Shaping an antibody against an acidic leucine-rich repeat surface

How does an antibody grip a surface crowded with negative charge? This site, on a leucine-rich repeat domain-containing protein from Ruminococcus, scatters aspartates and glutamates among tyrosines, so a binder has to satisfy charged groups while fitting against flat rings. All structures and outcomes here are computed, and each verdict on binding is a prediction drawn from a modeled interface.

The target: GIASGAFDGCTSLNSINIPDNIRIIEDYTFCDCTSLKQLFLSRNISHIYSRALENCTLLEKITIYDKIEYIADNAFEGCDKLTIYGIKGSYAEQYANEHNIPFEELDTIY

The starting antibody Fv: VH: QVQLQQSGAELMNPGASVKISCKSTGYTFKHSILEWVKQRPGHGLEWMGEIEVVIGRTNHNEKFKGKAIFTADASSNTAYMELSSLTSEDSAVYYCARYIGGPKTLKAYWGQGTLVTVSA VL: DVLMTQTPLSLPVSLGDQASISCRSSQTLLRSSGVNYLEWYLQKPGQSPKLLIYKASNRASGVPDRVSGSGSGTDFTLKISRVEAEDLGVYYCFQDLHYPYTFGGGTKLEIK

Computed backbone of the complex, before any changes:
Amino acid sequence: GIASGAFDGCTSLNSINIPDNIRIIEDYTFCDCTSLKQLFLSRNISHIYSRALENCTLLEKITIYDKIEYIADNAFEGCDKLTIYGIKGSYAEQYANEHNIPFEELDTIY
Amino acid sequence: QVQLQQSGAELMNPGASVKISCKSTGYTFKHSILEWVKQRPGHGLEWMGEIEVVIGRTNHNEKFKGKAIFTADASSNTAYMELSSLTSEDSAVYYCARYIGGPKTLKAYWGQGTLVTVSA
Amino acid sequence: DVLMTQTPLSLPVSLGDQASISCRSSQTLLRSSGVNYLEWYLQKPGQSPKLLIYKASNRASGVPDRVSGSGSGTDFTLKISRVEAEDLGVYYCFQDLHYPYTFGGGTKLEIK
């Protein structure tokens, strides 16, 4: 797994792919990654902890799949440009609506 | 919207324990991080700690570790703070609070406060 | 613990005055990202605190534009350009960068 705060304060990080074996985005992992524009989560992500992506002010898109079980209230605080892509009716859509984050339905191949 | 309803005022004897509740309605409870704040007359506001309710993770102001225990019950959408070994210094109003953040916005929701009075 | 020092402790005003409240922290609240972890709250008598400003300068929902925050690092200021009756009460600054999180001691804004 990726350690708590692994990229905390990494103001030069632009993009990163999360490996398929990672299920948890730990607290503070990408906190204040103010240049991060692209973050690609695998389908296996189930938990996104406290302040995990706080102040990723340039992050435009995150796709959250059906294994998601938990996203902390402050996980995307300060993600001013973010749209959450996910499955209609899912926890991700409920979370997006409650936090006033734009939501787009993920158009699957099926 | 979130509403936080706290349990009513408590009059307690020294040495007793009290459990204060904070019932959340509105938005989904399981992603809540609840903050607990103490306010004694003449001492202002003092952060006691927080609980990430569904995973049970807590962070305490060290001053209150051993004094305050934070718990939550997902089936009732309620967070709790238990204060032990009460003294007159525990006489205060206690608040719970929850924050909901989004793009360029932050909303703070506070309970109405619970007065605890510990007799001399 | 980070000490949060507010001045003045009491600020008597007339309605329509400008008001300015200072908050100093014993440690920097600024991260290399440019984010300052400083909030301002107003508490009216008998009420819970209400969030006014977050991240030093962003107004919370419903806060009028006559209320503003500024500052960085260790020095922060809350200003009210034209004081109205609903602005009266006790103002607290609060830092949420360093555990334990800490409040300032408060500034009472009251009518002369």
């Amino acid at each position: 797994g990726i350690a708590s705060g692994a990229f905390d304060g990494c103001t030069s990080l632009n993009s990163i792919n999360i490996p398929d074996n990672i299920r948890i985005i730990e607290d503070y992992t990408f906190c204040d990654c103010t240049s991060l524009k692209q973050l690609f989560l695998s389908r296996n992500i189930s938990h996104i902890y406290s302040r995990a992506l706080e102040n990723c002010t340039l992050l435009e898109k995150i796709t959250i799949y059906d294994k998601i079980e938990y996203i902390a209230d402050n996980a995307f605080e300060g993600c001013d440009k973010l749209t959450i892509y996910g499955i209609k009716g899912s926890y991700a859509e409920q979370y997006a609506n409650e936090h006033n984050i734009p939501f787009e339905e993920l158009d699957t191949i099926y | 919207q979130v509403q936080l309803q706290q349990s009513g005022a408590e009059l307690m004897n020294p040495g007793a324990s009290v459990k204060i509740s904070c019932k959340s309605t509105g938005y989904t409870f399981k992603h809540s991080i609840l903050e607990w704040v103490k306010q004694r007359p003449g001492h202002g506001l003092e952060w006691m700690g927080e609980i990430e309710v569904v995973i049970g993770r807590t962070n305490h102001n060290e001053k209150f570790k051993g004094k305050a225990i934070f718990t939550a019950d997902a089936s009732s959408n309620t967070a709790y703070m238990e204060l032990s070994s009460l003294t007159s210094e525990d006489s205060a109003v206690y608040y719970c609070a929850r924050y909901i953040g989004g793009p360029k916005t932050l909303k703070a929701y506070w309970g109405q406060g619970t007065l605890v009075t510990v007799s001399a | 613990d980070v000490l949060m020092t507010q001045t003045p402790l009491s600020l008597p005003v007339s309605l329509g005055d400008q008001a300015s409240i200072s908050c100093r922290s014993s440690q920097t609240l600024l991260r290399s990202s440019g984010v300052n972890y400083l909030e301002w709250y107003l508490q009216k008598p008998g009420q819970s605190p209400k969030l006014l400003i977050y991240k030093a300068s962003n107004r919370a929902s419903g806060v009028p534009d006559r209320v503003s925050g500024s500052g960085s690092g260790t020095d922060f200021t809350l200003k009210i350009s034209r004081v109205e009756a609903e602005d009266l009460g006790v103002y607290y600054c609060f830092q949420d960068l360093h555990y334990p999180y800490t409040f300032g001691g408060g500034t009472k804004l009251e009518i002369k």

Residues are numbered sequentially along each chain, not by an antibody scheme. Those called heavy or light belong to the binder.

1. Heavy Ser32, in CDR-H1, only grazes target Asp73. Does alanine in place of Ser32 make a better binder? Yes, the prediction says it does, and the edit is kept. Alanine grazes the same residue, while heavy Glu52 and Val54 stop packing against target Tyr70. These contacts leave the gain unexplained.

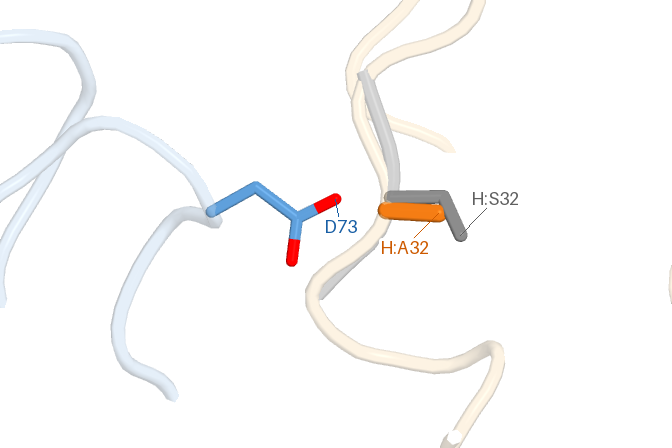
Alanine in place of heavy Ser32 near target Asp73, with the old side chain gray, the new one orange and target residues blue. Here and below, any dashes link polar atoms that lie close in one sampled model; the text goes by what most predictions agree on, which may be fewer bonds.

2. Heavy Glu52, in CDR-H2, hydrogen-bonds to target Tyr70. Could phenylalanine in place of Glu52 weaken the interaction? Yes, it is predicted to weaken it greatly, and glutamate stays. The ring rests on target Ser50 but cannot replace the hydrogen bond, a likely cause of the drop. Some neighboring contacts form while others vanish, including heavy Arg57 against target Tyr49.

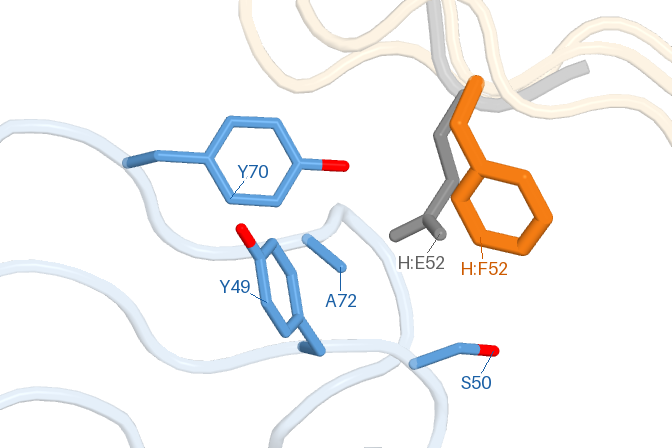
Phenylalanine in place of heavy Glu52, with target Tyr49, Ser50, Tyr70 and Ala72.

3. Heavy Val54, also in CDR-H2, now has no lasting contact with the target. Is the candidate with glycine in place of Val54 a weaker or stronger partner? Stronger, by prediction, and it becomes the best design so far. Glycine merely brushes target Tyr70, but heavy Glu52 packs on that ring again and gains a hydrogen bond to the backbone of target Ser50. Removing the branched side chain may let the loop settle.

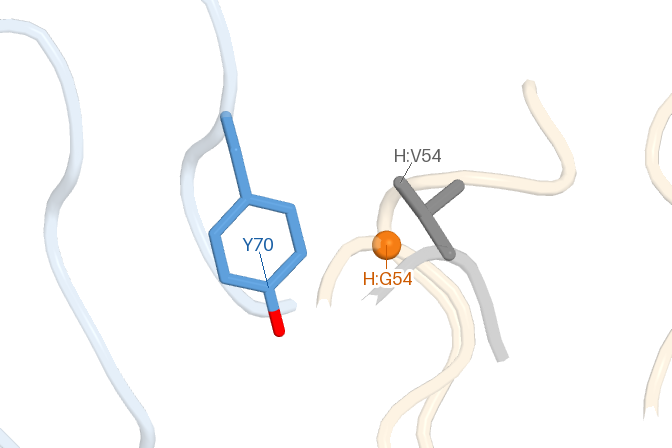
Glycine in place of heavy Val54, beside target Tyr70.

4. Heavy Gly101, in CDR-H3, lightly touches target Asp73, Glu77 and His99. Does tyrosine in place of Gly101 improve the binder? No, predicted binding is about the same, so glycine remains. Tyrosine packs against target Asp73, Asn74 and Glu77, but heavy Glu52 gives up its newly gained contacts. The gains and losses may cancel.

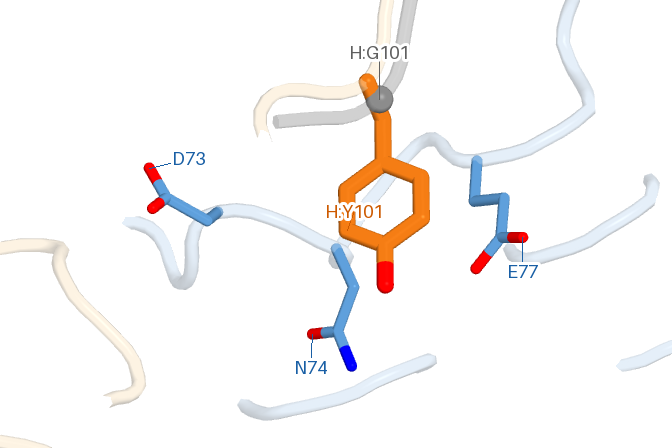
Tyrosine in place of heavy Gly101, with target Asp73, Asn74 and Glu77.

5. Could alanine in place of heavy Gly101, with its faint contacts around target Glu77, loosen the interaction? Unlikely; modeled binding stays similar, and the edit is set aside. The methyl group meets target Glu77, while heavy His31 stops packing on target Asp73. There seems to be room for it but no net benefit.

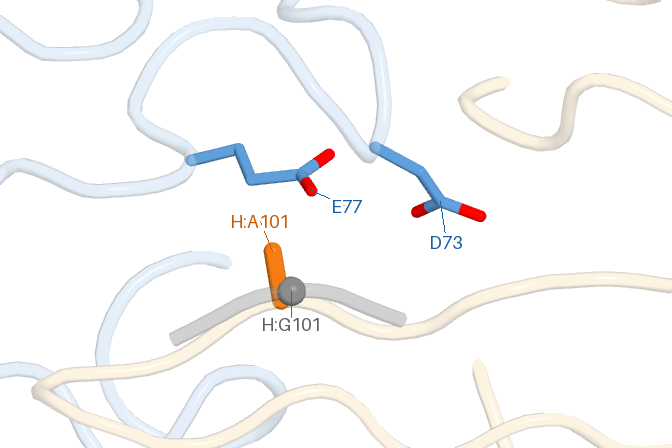
Alanine in place of heavy Gly101, with target Asp73 and Glu77.

6. In the best design so far, heavy Glu52 packs on target Tyr70 and hydrogen-bonds to both it and the target Ser50 backbone. Is a candidate with phenylalanine in place of Glu52 weaker or stronger in this setting? Weaker, the model suggests, so glutamate is retained. Phenylalanine again lies against target Ser50. Extra packing from heavy Ile33 apparently cannot repay two lost hydrogen bonds.

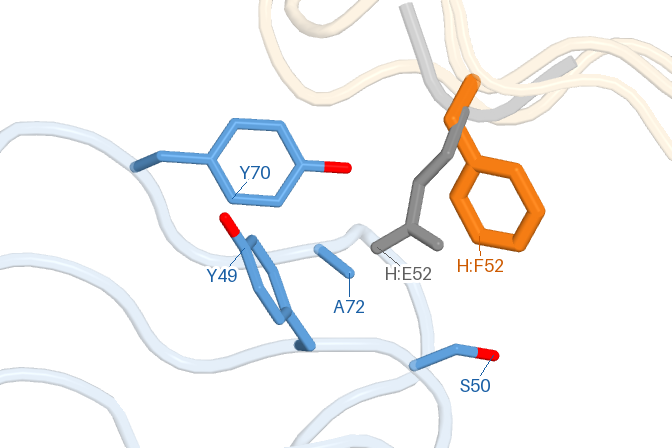
Phenylalanine in place of heavy Glu52, shown with target Tyr49, Ser50, Tyr70 and Ala72.

7. Heavy Pro103, in CDR-H3, sits against target Asp80 and Ile101. Does glutamate in place of Pro103 give a better binder? No, a far worse one is predicted, and proline stays. Glutamate still touches target Asp80 but loses target Ile101. It probably suffers from putting one negative charge beside another, and from removing a ring that stiffens the loop.

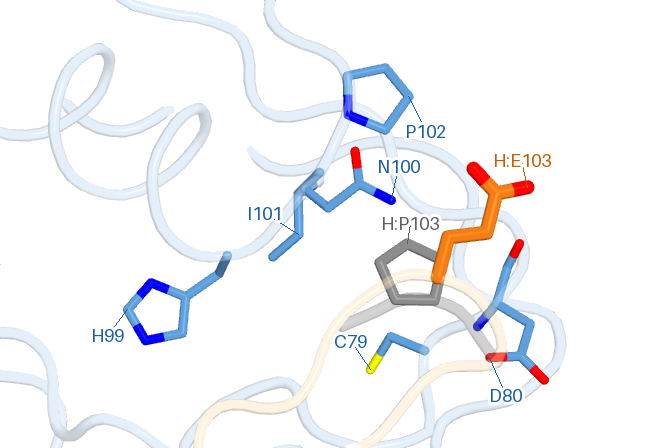
Glutamate in place of heavy Pro103, with target Cys79, Asp80, His99, Asn100, Ile101 and Pro102.

8. Heavy Tyr27, in CDR-H1, leans on target Glu98. Could histidine in place of Tyr27 weaken the hold? Probably not; computed binding is about level, and the edit is not adopted. Histidine keeps the packing and adds a hydrogen bond to that glutamate's backbone, while light Tyr37 stops packing on target Arg51. Either ring seems to serve.

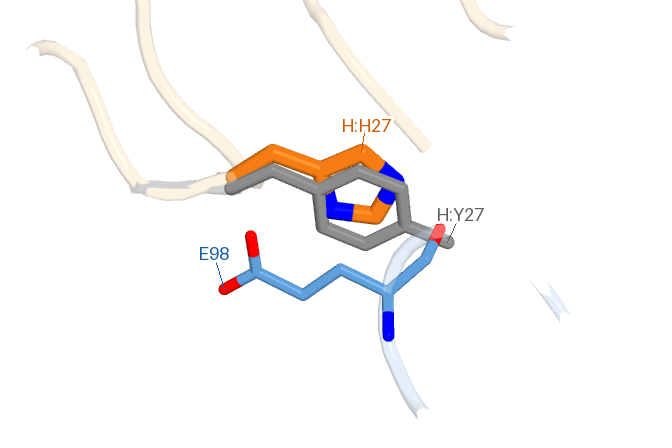
Histidine in place of heavy Tyr27, beside target Glu98.

9. Heavy Gly101 still just skims target Asp73, Glu77 and His99. Does leucine in place of Gly101 make a weaker or stronger partner? Much weaker, according to the prediction, and the candidate is dropped. Leucine packs on target Asn74 and Glu77, while heavy Glu52 loses its bond to target Ser50 and ends up near the like charge of target Asp27. Size alone is no explanation, since tyrosine is tolerated; a branched, greasy group may fit this polar patch badly.

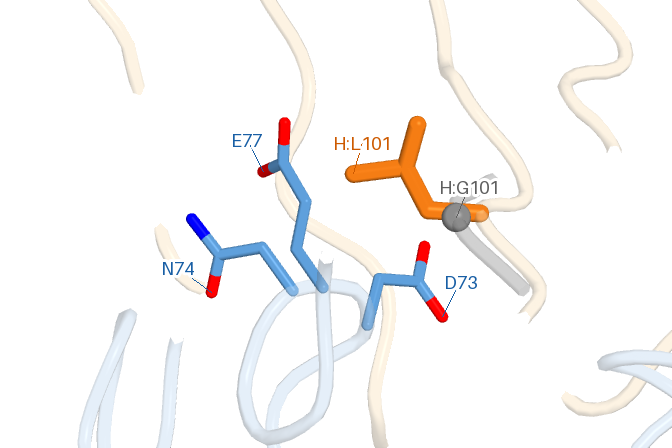
Leucine in place of heavy Gly101, with target Asp73, Asn74 and Glu77.

10. Light Lys55, in CDR-L2, makes only glancing contact with target Glu54, Asn55 and Glu77 at this stage. Does valine in place of Lys55 improve the binder? No, it is predicted to bind worse, so lysine is kept. Valine makes no sustained contact. Even a loosely placed positive charge probably helps beside two glutamates.

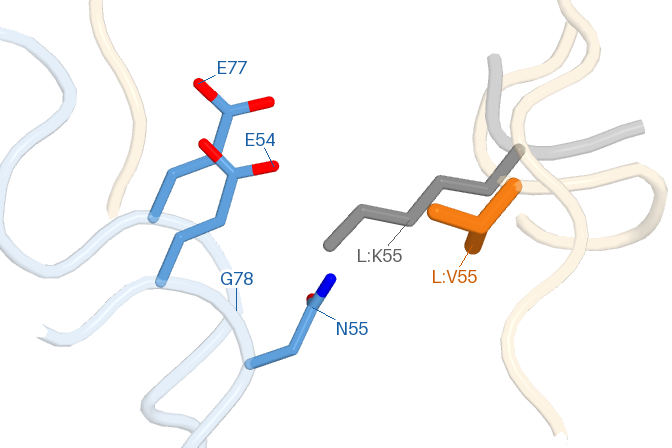
Valine in place of light Lys55, with target Glu54, Asn55, Glu77 and Gly78.

11. Heavy Ala32 barely reaches target Asp73. Could arginine in place of Ala32 weaken the interaction? Yes, a large loss is predicted, and alanine remains. Arginine forms no salt bridge with the aspartate. Heavy Phe29 moves into contact, while heavy Thr28 and Lys30 lose hydrogen bonds to target Gln94, Glu98 and Glu69. The long side chain seems to rearrange CDR-H1.

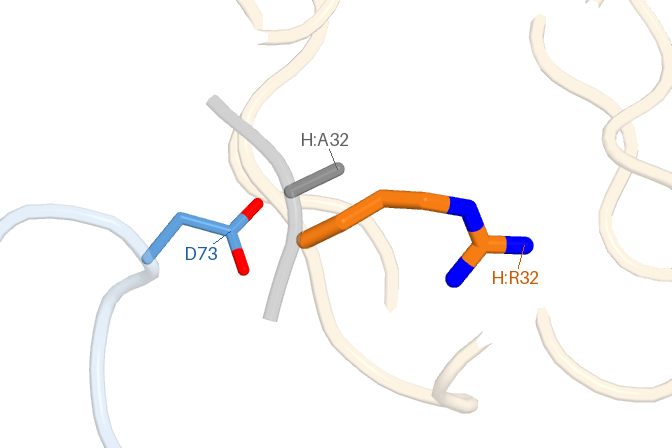
Arginine in place of heavy Ala32, near target Asp73.

12. Heavy Gly101 sits at the edge of contact with target Asp73, Glu77 and His99. Is the candidate with glutamate in place of Gly101 weaker or stronger? Weaker, as modeled, and glycine stays. The new acid presses against target Glu77, where repulsion is plausible. As with leucine, heavy Glu52 comes close to target Asp27, so part of the cost may arise away from the edit.

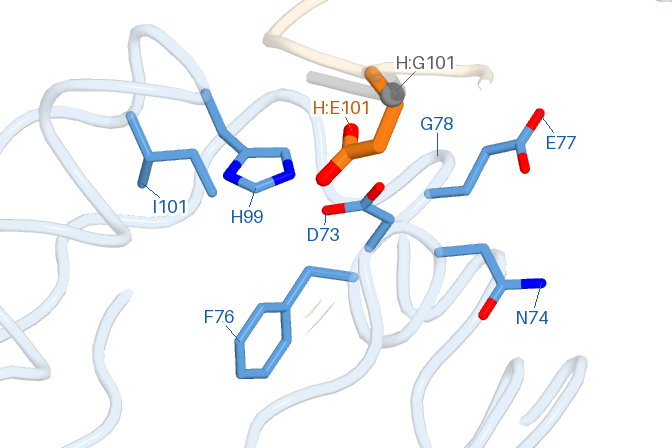
Glutamate in place of heavy Gly101, with target Asp73, Asn74, Phe76, Glu77, Gly78, His99 and Ile101.

13. Does aspartate in place of heavy Pro103, which rests on target Asp80 and Ile101, make a better binder? No, the prediction is far worse, and the edit is discarded. The model finds no reliable arrangement, so there are no new contacts to read. The result echoes glutamate here, though neither candidate separates the cost of adding an acid from that of losing proline.

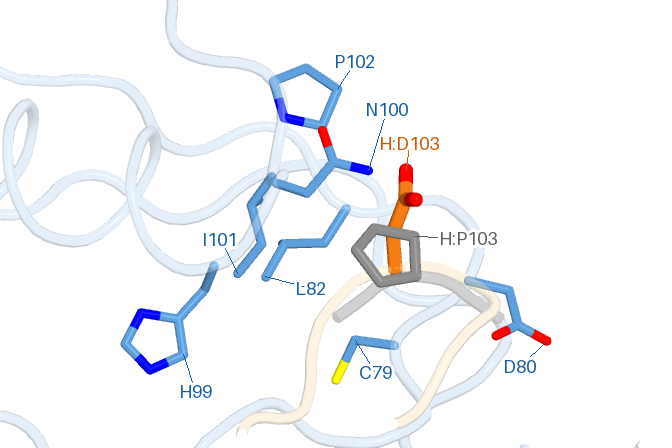
Aspartate in place of heavy Pro103, with target Cys79, Asp80, Leu82, His99, Asn100, Ile101 and Pro102.

14. Heavy His31, in CDR-H1, packs on target Asp73, Tyr91 and Tyr95, hydrogen-bonds to target Tyr91 and Glu98, and pairs backbones with target Asp73. Could glutamine in place of His31 weaken the interaction? Unlikely; it is predicted to strengthen it, giving a new best design so far. Glutamine keeps those hydrogen bonds and the Tyr95 packing, and adds another bond to target Asp73. Its flexible amide may reach these polar partners more comfortably than a rigid ring.

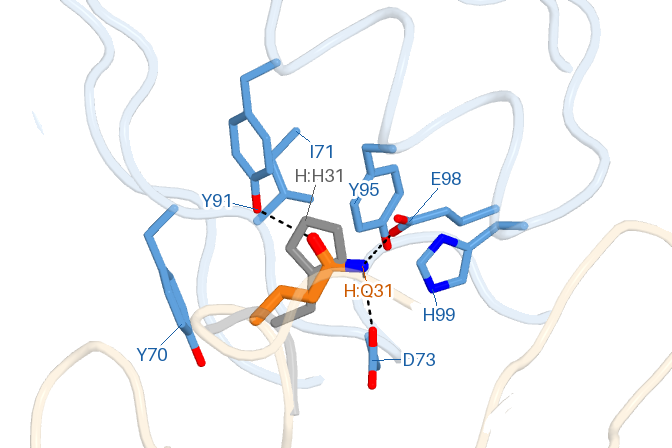
Glutamine in place of heavy His31, with target Tyr70, Ile71, Asp73, Tyr91, Tyr95, Glu98 and His99.

15. Heavy Glu52 now hydrogen-bonds only to target Tyr70. With heavy Gln31 present, does phenylalanine in place of Glu52 give a weaker or stronger partner? Weaker, the prediction indicates, and glutamate stays. The ring once more trades that bond for packing on target Ser50. The same loss in each setting suggests that this polar link matters.

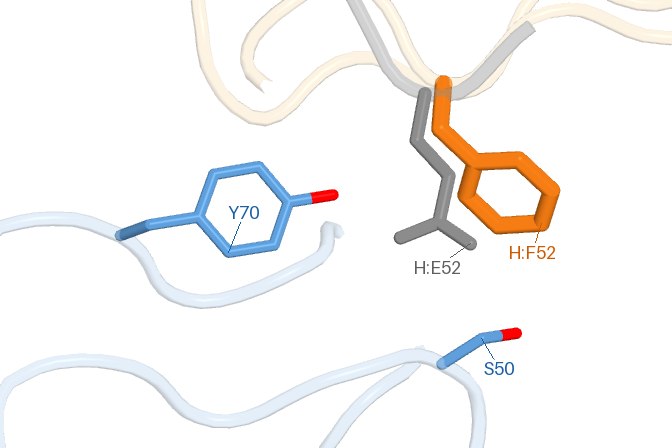
Phenylalanine in place of heavy Glu52, with target Ser50 and Tyr70.

The best design overall carries three heavy-chain edits: glutamine in place of His31, alanine in place of Ser32 and glycine in place of Val54. It is predicted to bind far better than the start, with a confidently modeled interface.

Its sequence: VH: QVQLQQSGAELMNPGASVKISCKSTGYTFKQAILEWVKQRPGHGLEWMGEIEVGIGRTNHNEKFKGKAIFTADASSNTAYMELSSLTSEDSAVYYCARYIGGPKTLKAYWGQGTLVTVSA VL: DVLMTQTPLSLPVSLGDQASISCRSSQTLLRSSGVNYLEWYLQKPGQSPKLLIYKASNRASGVPDRVSGSGSGTDFTLKISRVEAEDLGVYYCFQDLHYPYTFGGGTKLEIK

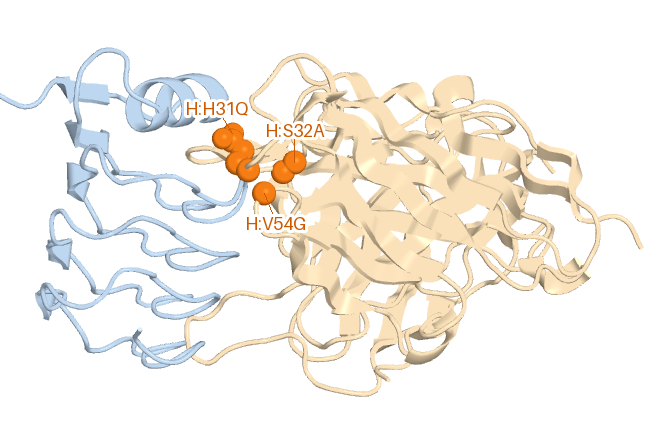
The final complex, with the target pale blue, the binder pale orange and side chains that differ from the start as orange spheres.

So what does this target want? The predictions favor hydrogen bonding at heavy 31, where glutamine links target Asp73, Tyr91 and Glu98, and at heavy 52, where glutamate holds target Tyr70. They favor small residues nearby, alanine at heavy 32 and glycine at heavy 54, along with proline at heavy 103 and lysine at light 55, which in the final model forms salt bridges with target Glu54 and Glu77. Heavy Arg57, heavy Arg98 and light Arg31 also pair with target acids, and light Asp96 with target Arg51, though no edit tests them.

Heavy 27 accepts tyrosine or histidine, and heavy 101 accepts glycine, alanine or tyrosine. The predictions argue against acids at heavy 101 and 103, leucine at heavy 101, and trading the polar groups of heavy 52 or light 55 for hydrophobic ones. They also disfavor arginine at heavy 32: even on an acidic surface, a positive charge seems to help only where the loop can accommodate it.